Point mutations at the interface between a minibinder and Peptidase M15

The starting design was an 86-residue minibinder that lay against its target, Peptidase M15, mainly through its first two helices and the loop between them. All structures and outcomes described here were computed, so every statement about binding is a prediction rather than a measurement.

Target sequence: MRLSKNFTVAEIEHSNTAKRLGIKNEMPEKHLENMQRLITNLIQPMRDALGPIRVTSGYRSKELNRAIGGSNRSQHSKAQALDLQFWSEGKMNNKVIYDWVLNSELEFDQMINEFDFAWIHISLKESNNRKQVLEAYKDNEGDTAYRLI

Starting design: PSFDEKFAEVFQELKKEHEEKGVQFTPEIAGFMQEVYSLLKDGRLDLAELALAAFLKENPQLSETQREIVKKYFQKLVDFHKKQNQ

Co-folded model of the target and the binder:
């Protein structure tokens, strides 16, 4: 099944961990609607503007999300989020995604700069999108936390 | 340092070593490191070791230099993980 010109359901559902553990990782219809919204309204426009975008983590079923220690409230488990990378001429430059989203007029809920641009987490909800931009930092206890930029 | 801090350090060092040794840092290697992060963060050293073995088998196009870099930085994360659990 195809979500857009450049993105398929299979690509979004792909997980090496799910395959190794024998976990089914298939979006039910409600989650498929959420992913369709994200792809149509944000990710395909990004792909059209920047060229190929690599999905490094897509949909995570509740079972898969639990298996990898993910939050019960993860937007990946609602099919509202993707982790992305931009590769051009053999080099990773995820700041390109980050800057493009900031300069767009498009809606999004959260964008997270993970580990100094190792990947970009981006999400979109049906409504009440926050347009929050976050980066990781160390709190006073030495634990990773997130702050608005 | 925390595990997240160690991972950030290791990821940047891994990228730098590819440049220094004149080999490509690839999307497959970056994706593998993200997978290892998730598994070790959840305390699943057993699954992280299986993921390394599978990654090397599934990516025969990697040069011996790339394999050595991946194994080196994987081991740095594992060593840190074990030290945190002493």
């Amino acid at each position: 099944m195809r979500l857009s010109k450049n993105f398929t359901v299979a690509e979004i559902e792909h997980s090496n961990t799910a395959k190794r553990l024998g976990i089914k990782n298939e979006m039910p219809e409600k989650h498929l609607e959420n992913m369709q919204r994200l792809i149509t309204n944000l990710i395909q426009p990004m792909r059209d503007a920047l060229g190929p975008i690599r999905v490094t983590s897509g949909y995570r079923s509740k079972e898969l999300n639990r298996a990898i220690g993910g939050s019960n409230r993860s937007q990946h488990s609602k099919a509202q989020a993707l982790d992305l990378q931009f590769w051009s001429e053999g080099k990773m430059n995820n700041k390109v995604i980050y800057d493009w989203v900031l300069n767009s007029e498009l809606e999004f809920d959260q964008m997270i700069n993970e580990f100094d641009f190792a990947w970009i987490h981006i999400s979109l909800k049906e409504s009440n999108n926050r347009k929050q931009v976050l980066e990781a930092y160390k709190d006073n206890e030495g634990d990773t936390a997130y702050r608005l930029i | 340092p925390s595990f997240d801090e160690k991972f950030a350090e290791v990821f940047q060092e891994l990228k730098k070593e590819h440049e220094e040794k004149g080999v490509q840092f690839t999307p497959e290697i970056a994706g593998f490191m993200q997978e290892v992060y998730s598994l070790l963060k959840d305390g699943r050293l057993d699954l992280a070791e299986l993921a390394l073995a599978a990654f090397l088998k599934e990516n025969p196009q990697l040069s011996e230099t790339q394999r050595e870099i991946v194994k080196k930085y994987f081991q740095k994360l594992v060593d840190f993980h074990k030290k945190q659990n002493q």

On helix 1 of the binder, D4, F7 and A8 gathered around target F115, while F11 and K15 reached target M92. Binder F25, P27 and A30 surrounded target W87. Helix 2 continued past target T56, D83 and W119 toward I68 and G69, and helices 2 and 3 both met the target helix carrying T17, R20 and L21. Each new design carried one mutation and was compared with the working design, meaning the best so far, initially the starting design. A mutation was carried forward only if the calculation favored it.

The first design carried Q12I in helix 1, where the glutamine had only grazed target F115 and D116. The calculation was indifferent to the change. The isoleucine found no lasting partner, and binder K15 lost its packing against target M92, which suggests that neither contact was contributing much.

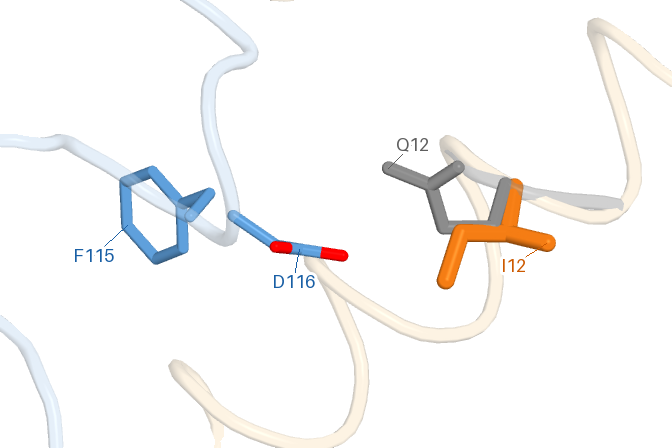
Q12I beside target F115 and D116, with the old side chain in gray, the new one in orange and target residues in blue. These views use one predicted model apiece and draw its polar contacts as dashes; a bond that most other predictions lack is treated as absent in the text.

E35D shortened a helix 2 side chain that hydrogen-bonded to target T17 and formed a salt bridge with target R20. This design was disfavored, and the binder could not be placed reliably on the target. Aspartate keeps the negative charge but is one methylene shorter, so the position probably depends on reach as well as charge.

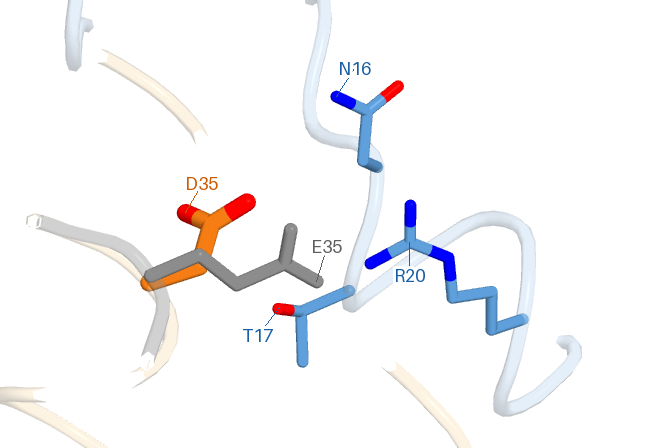
E35D with target N16, T17 and R20.

Near the binder's N-terminus, S2N replaced a serine that hydrogen-bonded to the backbone of target G142. The result was about level with the working design. The asparagine made no steady contact, while binder S38 came to rest against target I68. A hydrogen bond at an exposed chain end competes with water and may have been worth little.

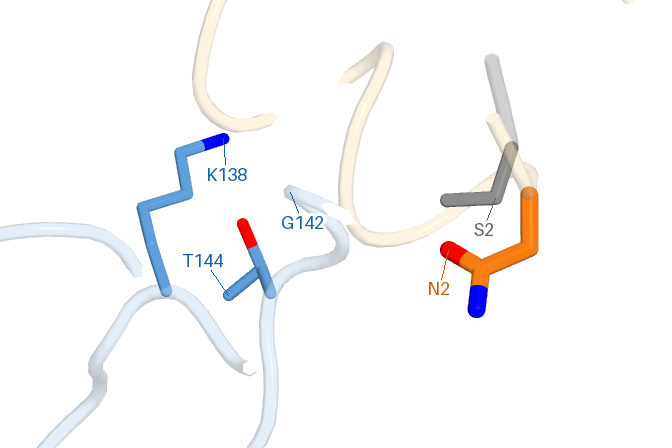
S2N near target K138, G142 and T144.

Y37N exchanged a helix 2 tyrosine, which lay against target F115, for a small amide. The calculation disfavored it and gave no dependable arrangement of the complex. Asparagine cannot reproduce the broad face of an aromatic ring, so poorer coverage of target F115 is a likely cause.

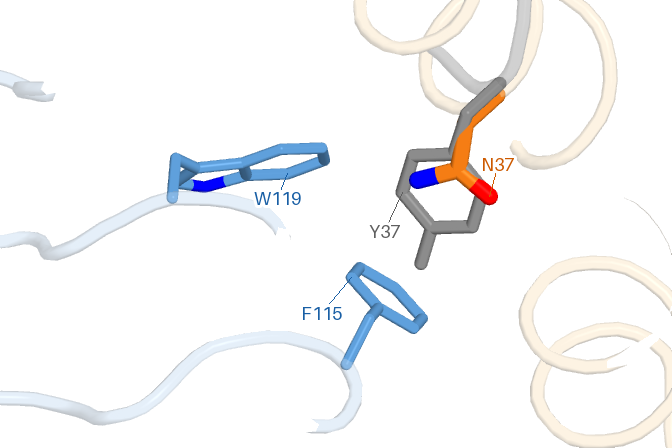
Y37N alongside target F115 and W119.

In helix 1, F11S replaced a phenylalanine that packed against target M92 and A118. This mutation was strongly disfavored, and the binder's position became uncertain. Both target side chains are nonpolar, and a small hydroxyl group would probably leave bare the surface that the ring had buried.

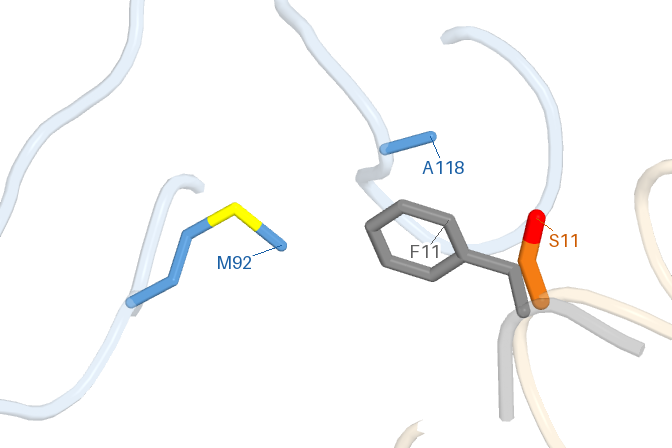
F11S with target M92 and A118.

Q12A returned to the binder glutamine at the edge of target F115 and D116. It was neither favored nor disfavored. The alanine had no persistent contact, binder K15 left target M92, and binder E5 gained a hydrogen bond to the backbone of target T144. With isoleucine and alanine both tolerated, side-chain identity here appeared to matter little in this background.

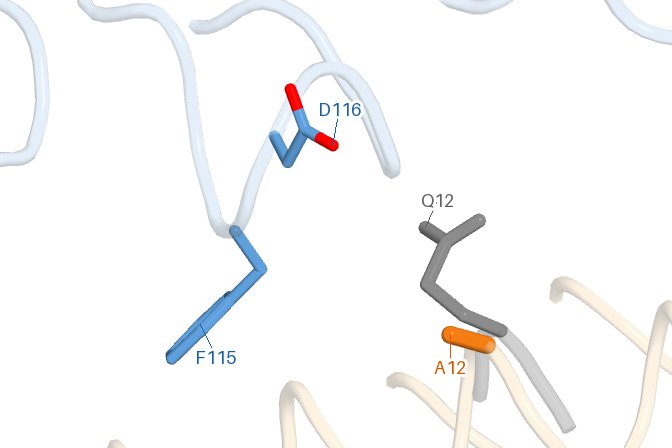
Q12A beside target F115 and D116.

Q34L altered the middle of helix 2, where the glutamine hydrogen-bonded to target T56 and D83 and leaned on target W119. The calculation strongly disfavored the leucine, and no trustworthy model of the complex emerged. Leucine is similar in bulk, but its side chain cannot form hydrogen bonds. It may have covered the target's hydroxyl and carboxylate without giving them a partner.

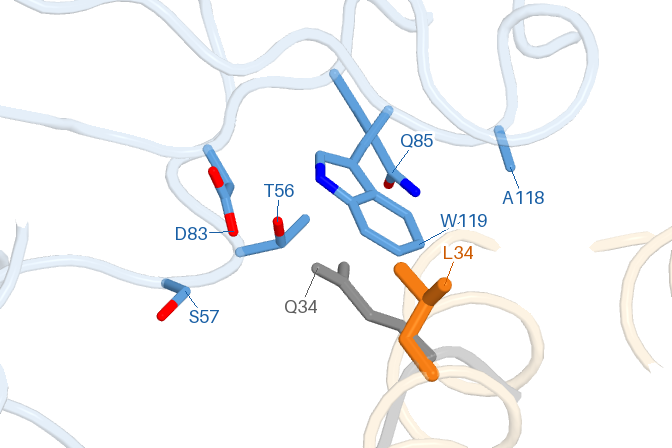
Q34L among target residues including T56, D83 and W119.

On helix 3, A54S added a hydroxyl to an alanine that rested against target R20. The outcome was essentially unchanged. The serine kept the packing and also hydrogen-bonded to the arginine, but the new bond may only have repaid the cost of taking water away from both groups.

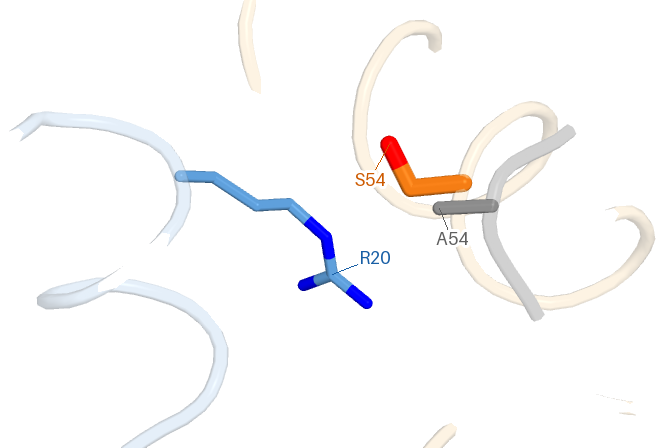
A54S next to target R20.

E28D shortened a glutamate early in helix 2 that made only glancing contact with target R54. The calculation showed no preference between the two designs. The aspartate did form a salt bridge with that arginine, but ion pairs at the rim of an interface are often screened by solvent, which could explain the lack of benefit.

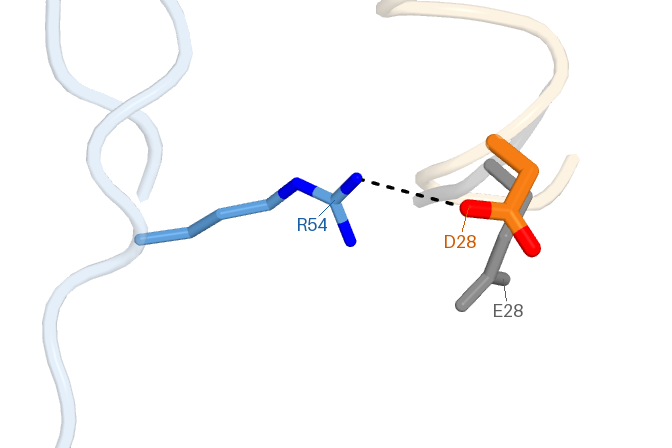
E28D next to target R54.

S2Q placed a longer amide where the binder's serine bonded to the backbone of target G142. This design came out about even with the working design. The glutamine merely brushed target D143. As with asparagine, giving up the serine's hydrogen bond seemed to cost little.

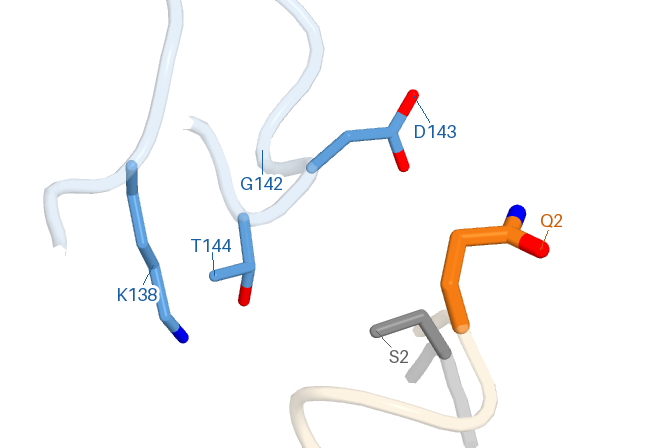
S2Q near target K138, G142, D143 and T144.

E5S replaced a glutamate near the start of helix 1 that lay against target K138. The calculation favored this mutation, and it entered the working design. The serine packed against target D143 and T144 and hydrogen-bonded to the T144 backbone. A short, neutral side chain probably fitted closer to this strand, and it may also have avoided repulsion from the acidic D143.

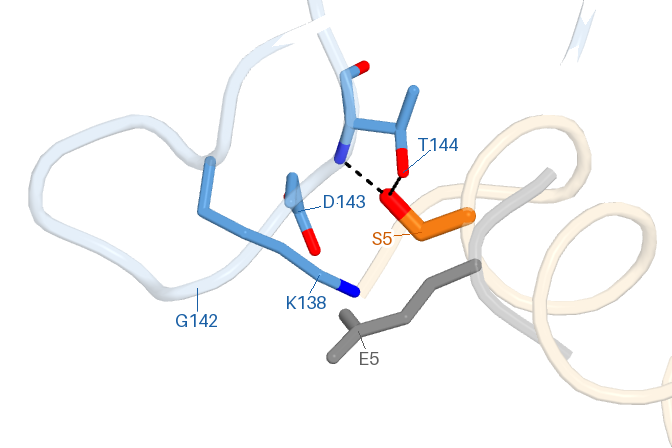
E5S with target K138, G142, D143 and T144.

A51W, made on the E5S background, put a tryptophan on helix 3 where alanine had scarcely reached target R20. The design was disfavored. The tryptophan hydrogen-bonded to target T17 and packed against T17, R20 and L21, but binder Y37 lost the contact it had with target W119 in the working design. The large ring may have shifted the binder, gaining local contact at the expense of the fit elsewhere.

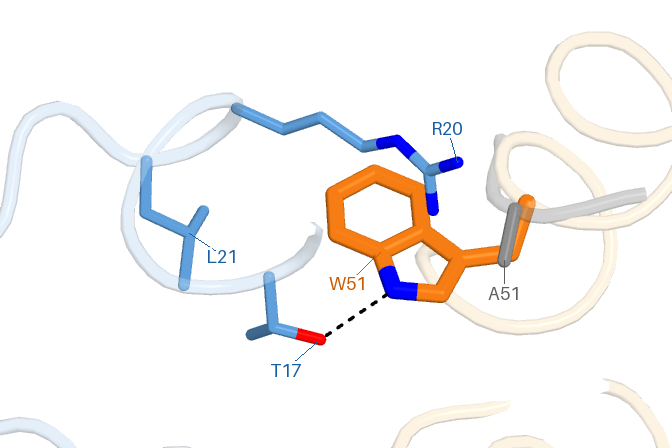
A51W beside target T17, R20 and L21.

S38E introduced a glutamate on helix 2 in place of a serine with no consistent target contact. It was strongly favored by the calculation, and the working design became E5S+S38E. The contacts did not readily explain this, since the new carboxylate sat near the like charge of target D83. Elsewhere, binder R44 gained packing against target I68, and binder E35 lost its hydrogen bond to target T17.

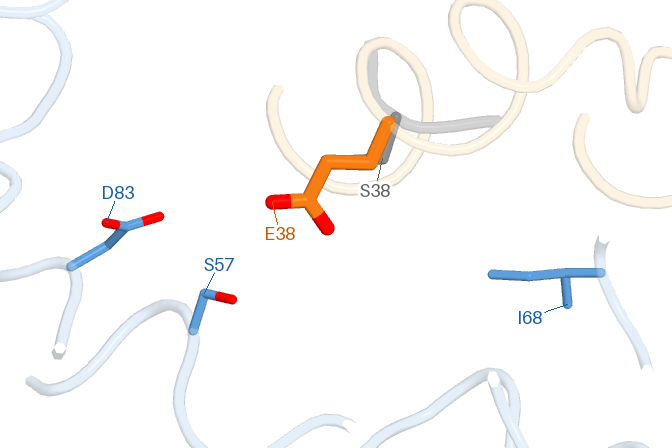
S38E with target S57, I68 and D83.

L47F enlarged a helix 3 leucine that, in the working design, touched both L21 and I68 of the target. The calculation strongly disfavored the change. The phenylalanine kept only the L21 contact, and binder S5 no longer packed against target T144, although binder E35 regained its bond to target T17. The rigid ring probably could not fit against both target helices as leucine did.

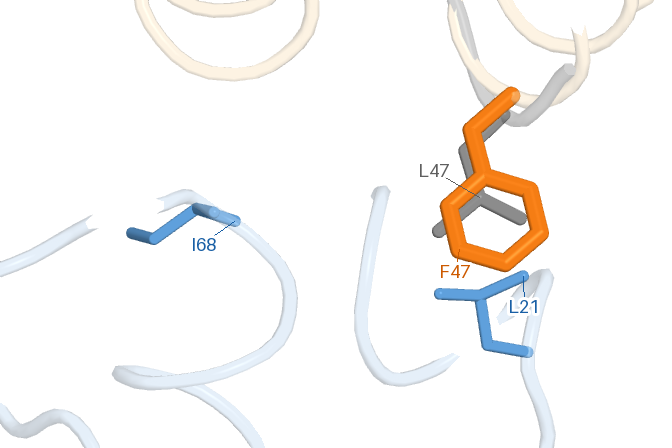
L47F with target L21 and I68.

A8I put a branched side chain on helix 1 where alanine sat against target F115. This design was disfavored by a wide margin. The isoleucine contacted target F115 and T144, while binder S5 lost its packing against T144. The space seemed to suit a methyl group, with the added bulk perhaps holding helix 1 away from the target strand.

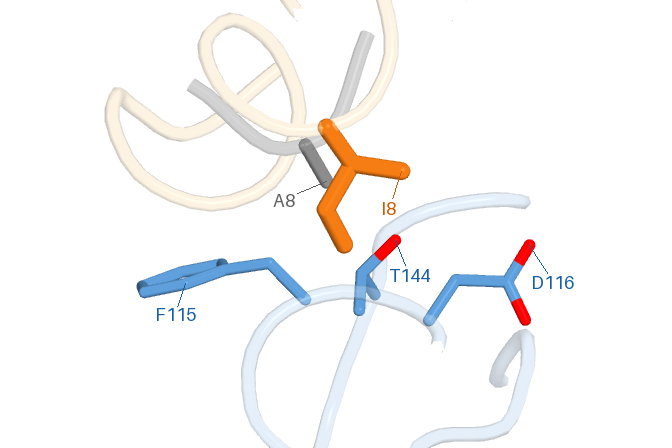
A8I near target F115, D116 and T144.

At the end of helix 2, D42I replaced an aspartate that by then formed a salt bridge with target R60. The calculation disfavored it. The isoleucine packed against target L21, A67 and I68, and binder Q12, E35 and E38 gained contacts with target D116, N16 and T17, respectively. However, binder Q34 lost its hydrogen bond to target D83, and binder S5 and K15 lost packing against target T144 and M92. The nonpolar side chain may have drawn the binder toward a new patch and unsettled contacts of greater value.

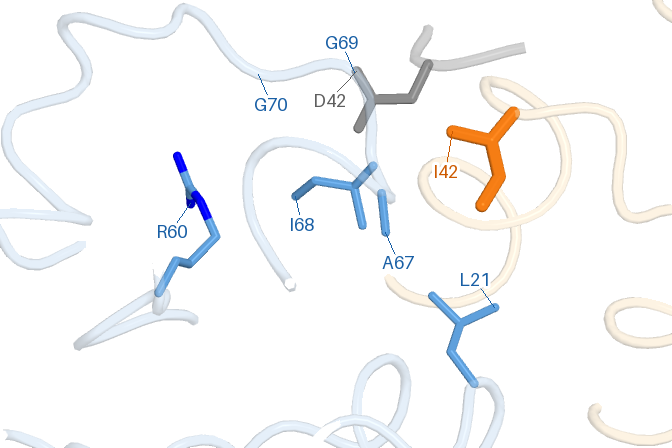
D42I among target residues including L21, R60, A67 and I68.

E38N exchanged the binder glutamate lying near target D83 for a shorter, neutral amide. It was heavily disfavored. The asparagine only skimmed target R60 and I68, and new hydrogen bonds from binder Q12 to the target D116 backbone and from binder E35 to target T17 did not compensate. Since both serine and asparagine fared far worse than glutamate, its length, its charge or both probably mattered more than the apparent repulsion.

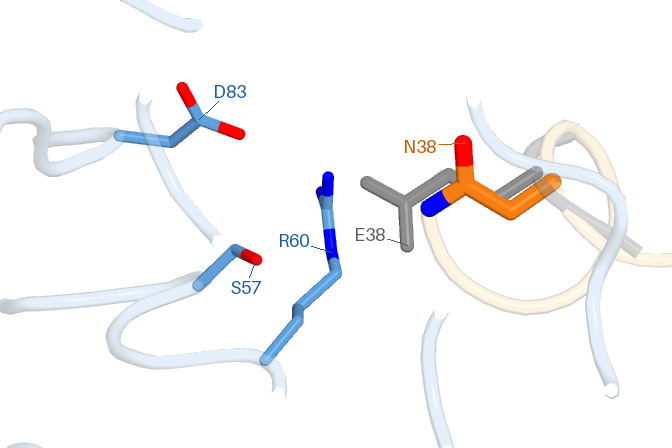
E38N with target S57, R60 and D83.

D42N removed the charge, while keeping the shape, of the binder aspartate paired with target R60. The calculation favored the amide, giving the working design E5S+S38E+D42N. The asparagine settled against target G69, binder Q12 hydrogen-bonded to the backbone of target D116, and binder E35 recovered its bond to target T17. One possible reason is that asparagine eased repulsion from binder E38, a helical turn away, without seeking nonpolar surface as isoleucine had.

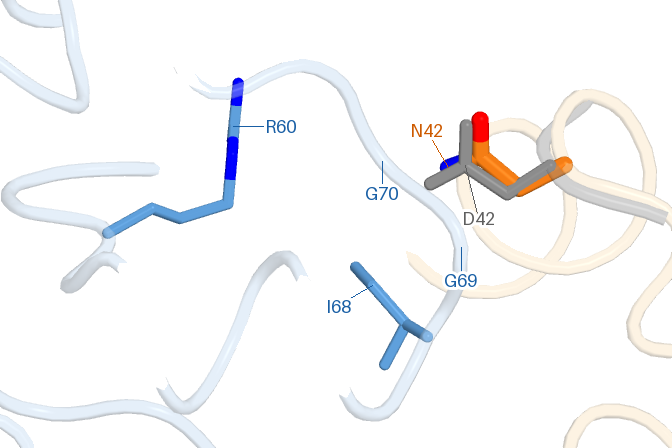
D42N near target R60, I68, G69 and G70.

Q34I replaced the binder glutamine that bonded to target T56 and D83 and lay against target W119. This design was disfavored. The isoleucine retained the W119 packing but not the hydrogen bonds. Binder Q12 also lost its bond to target D116, and binder F25 came away from target M92. Together with the leucine result, this suggests that the site needs a polar tip as well as bulk.

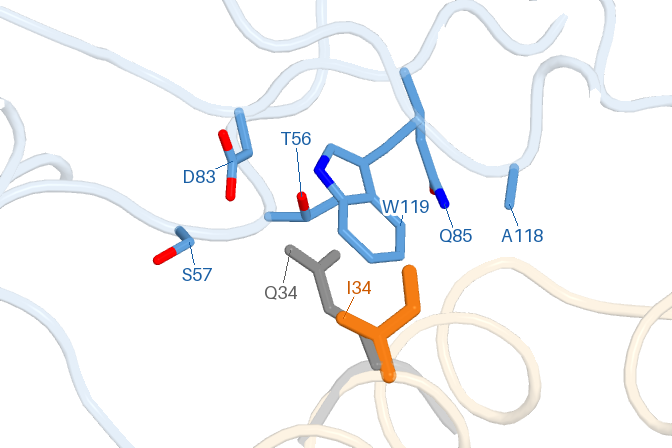
Q34I among target residues including T56, D83 and W119.

The best design overall was E5S+S38E+D42N, which the calculation strongly favored over the starting design and whose interface was modelled with confidence.

Final design: PSFDSKFAEVFQELKKEHEEKGVQFTPEIAGFMQEVYELLKNGRLDLAELALAAFLKENPQLSETQREIVKKYFQKLVDFHKKQNQ

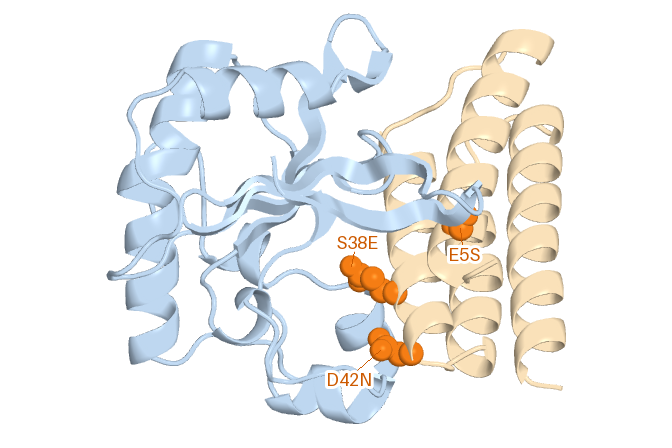
The whole final complex, with the target in pale blue, the binder in pale orange and the side chains changed by E5S+S38E+D42N as orange spheres.

For this target, the predictions favor a binder with well-matched polar side chains along helix 2. These are glutamine at position 34 for target T56 and D83, glutamate at 35 for target T17 and R20, glutamate at 38 and a neutral amide at 42. In the final model, binder E38 formed the salt bridge with target R60 that binder D42 had made earlier, which may help explain the preference for that combination. Around this polar center, the predictions favor aromatic rings at binder position 11, against target M92 and A118, and at 37, against target F115 and W119. They also favor leucine at binder position 47 for target L21 and I68, and small residues, serine at 5 and alanine at 8, where helix 1 approaches target T144 and F115. Binder F7 remained against target F115 and W119, and binder F25, P27 and A30 against target W87, but these positions were not varied.

The changes to avoid, according to the calculation, are shortening the binder side chains at 35 or 38, replacing the rings at 11 or 37 with small polar groups, placing aliphatic residues at 34 or 42, and adding bulk at 8, 47 or 51. Binder positions 2, 12, 28 and 54 tolerated the substitutions tried. Added contacts alone were a poor guide to predicted binding, particularly when a larger side chain gained them while existing contacts were lost elsewhere.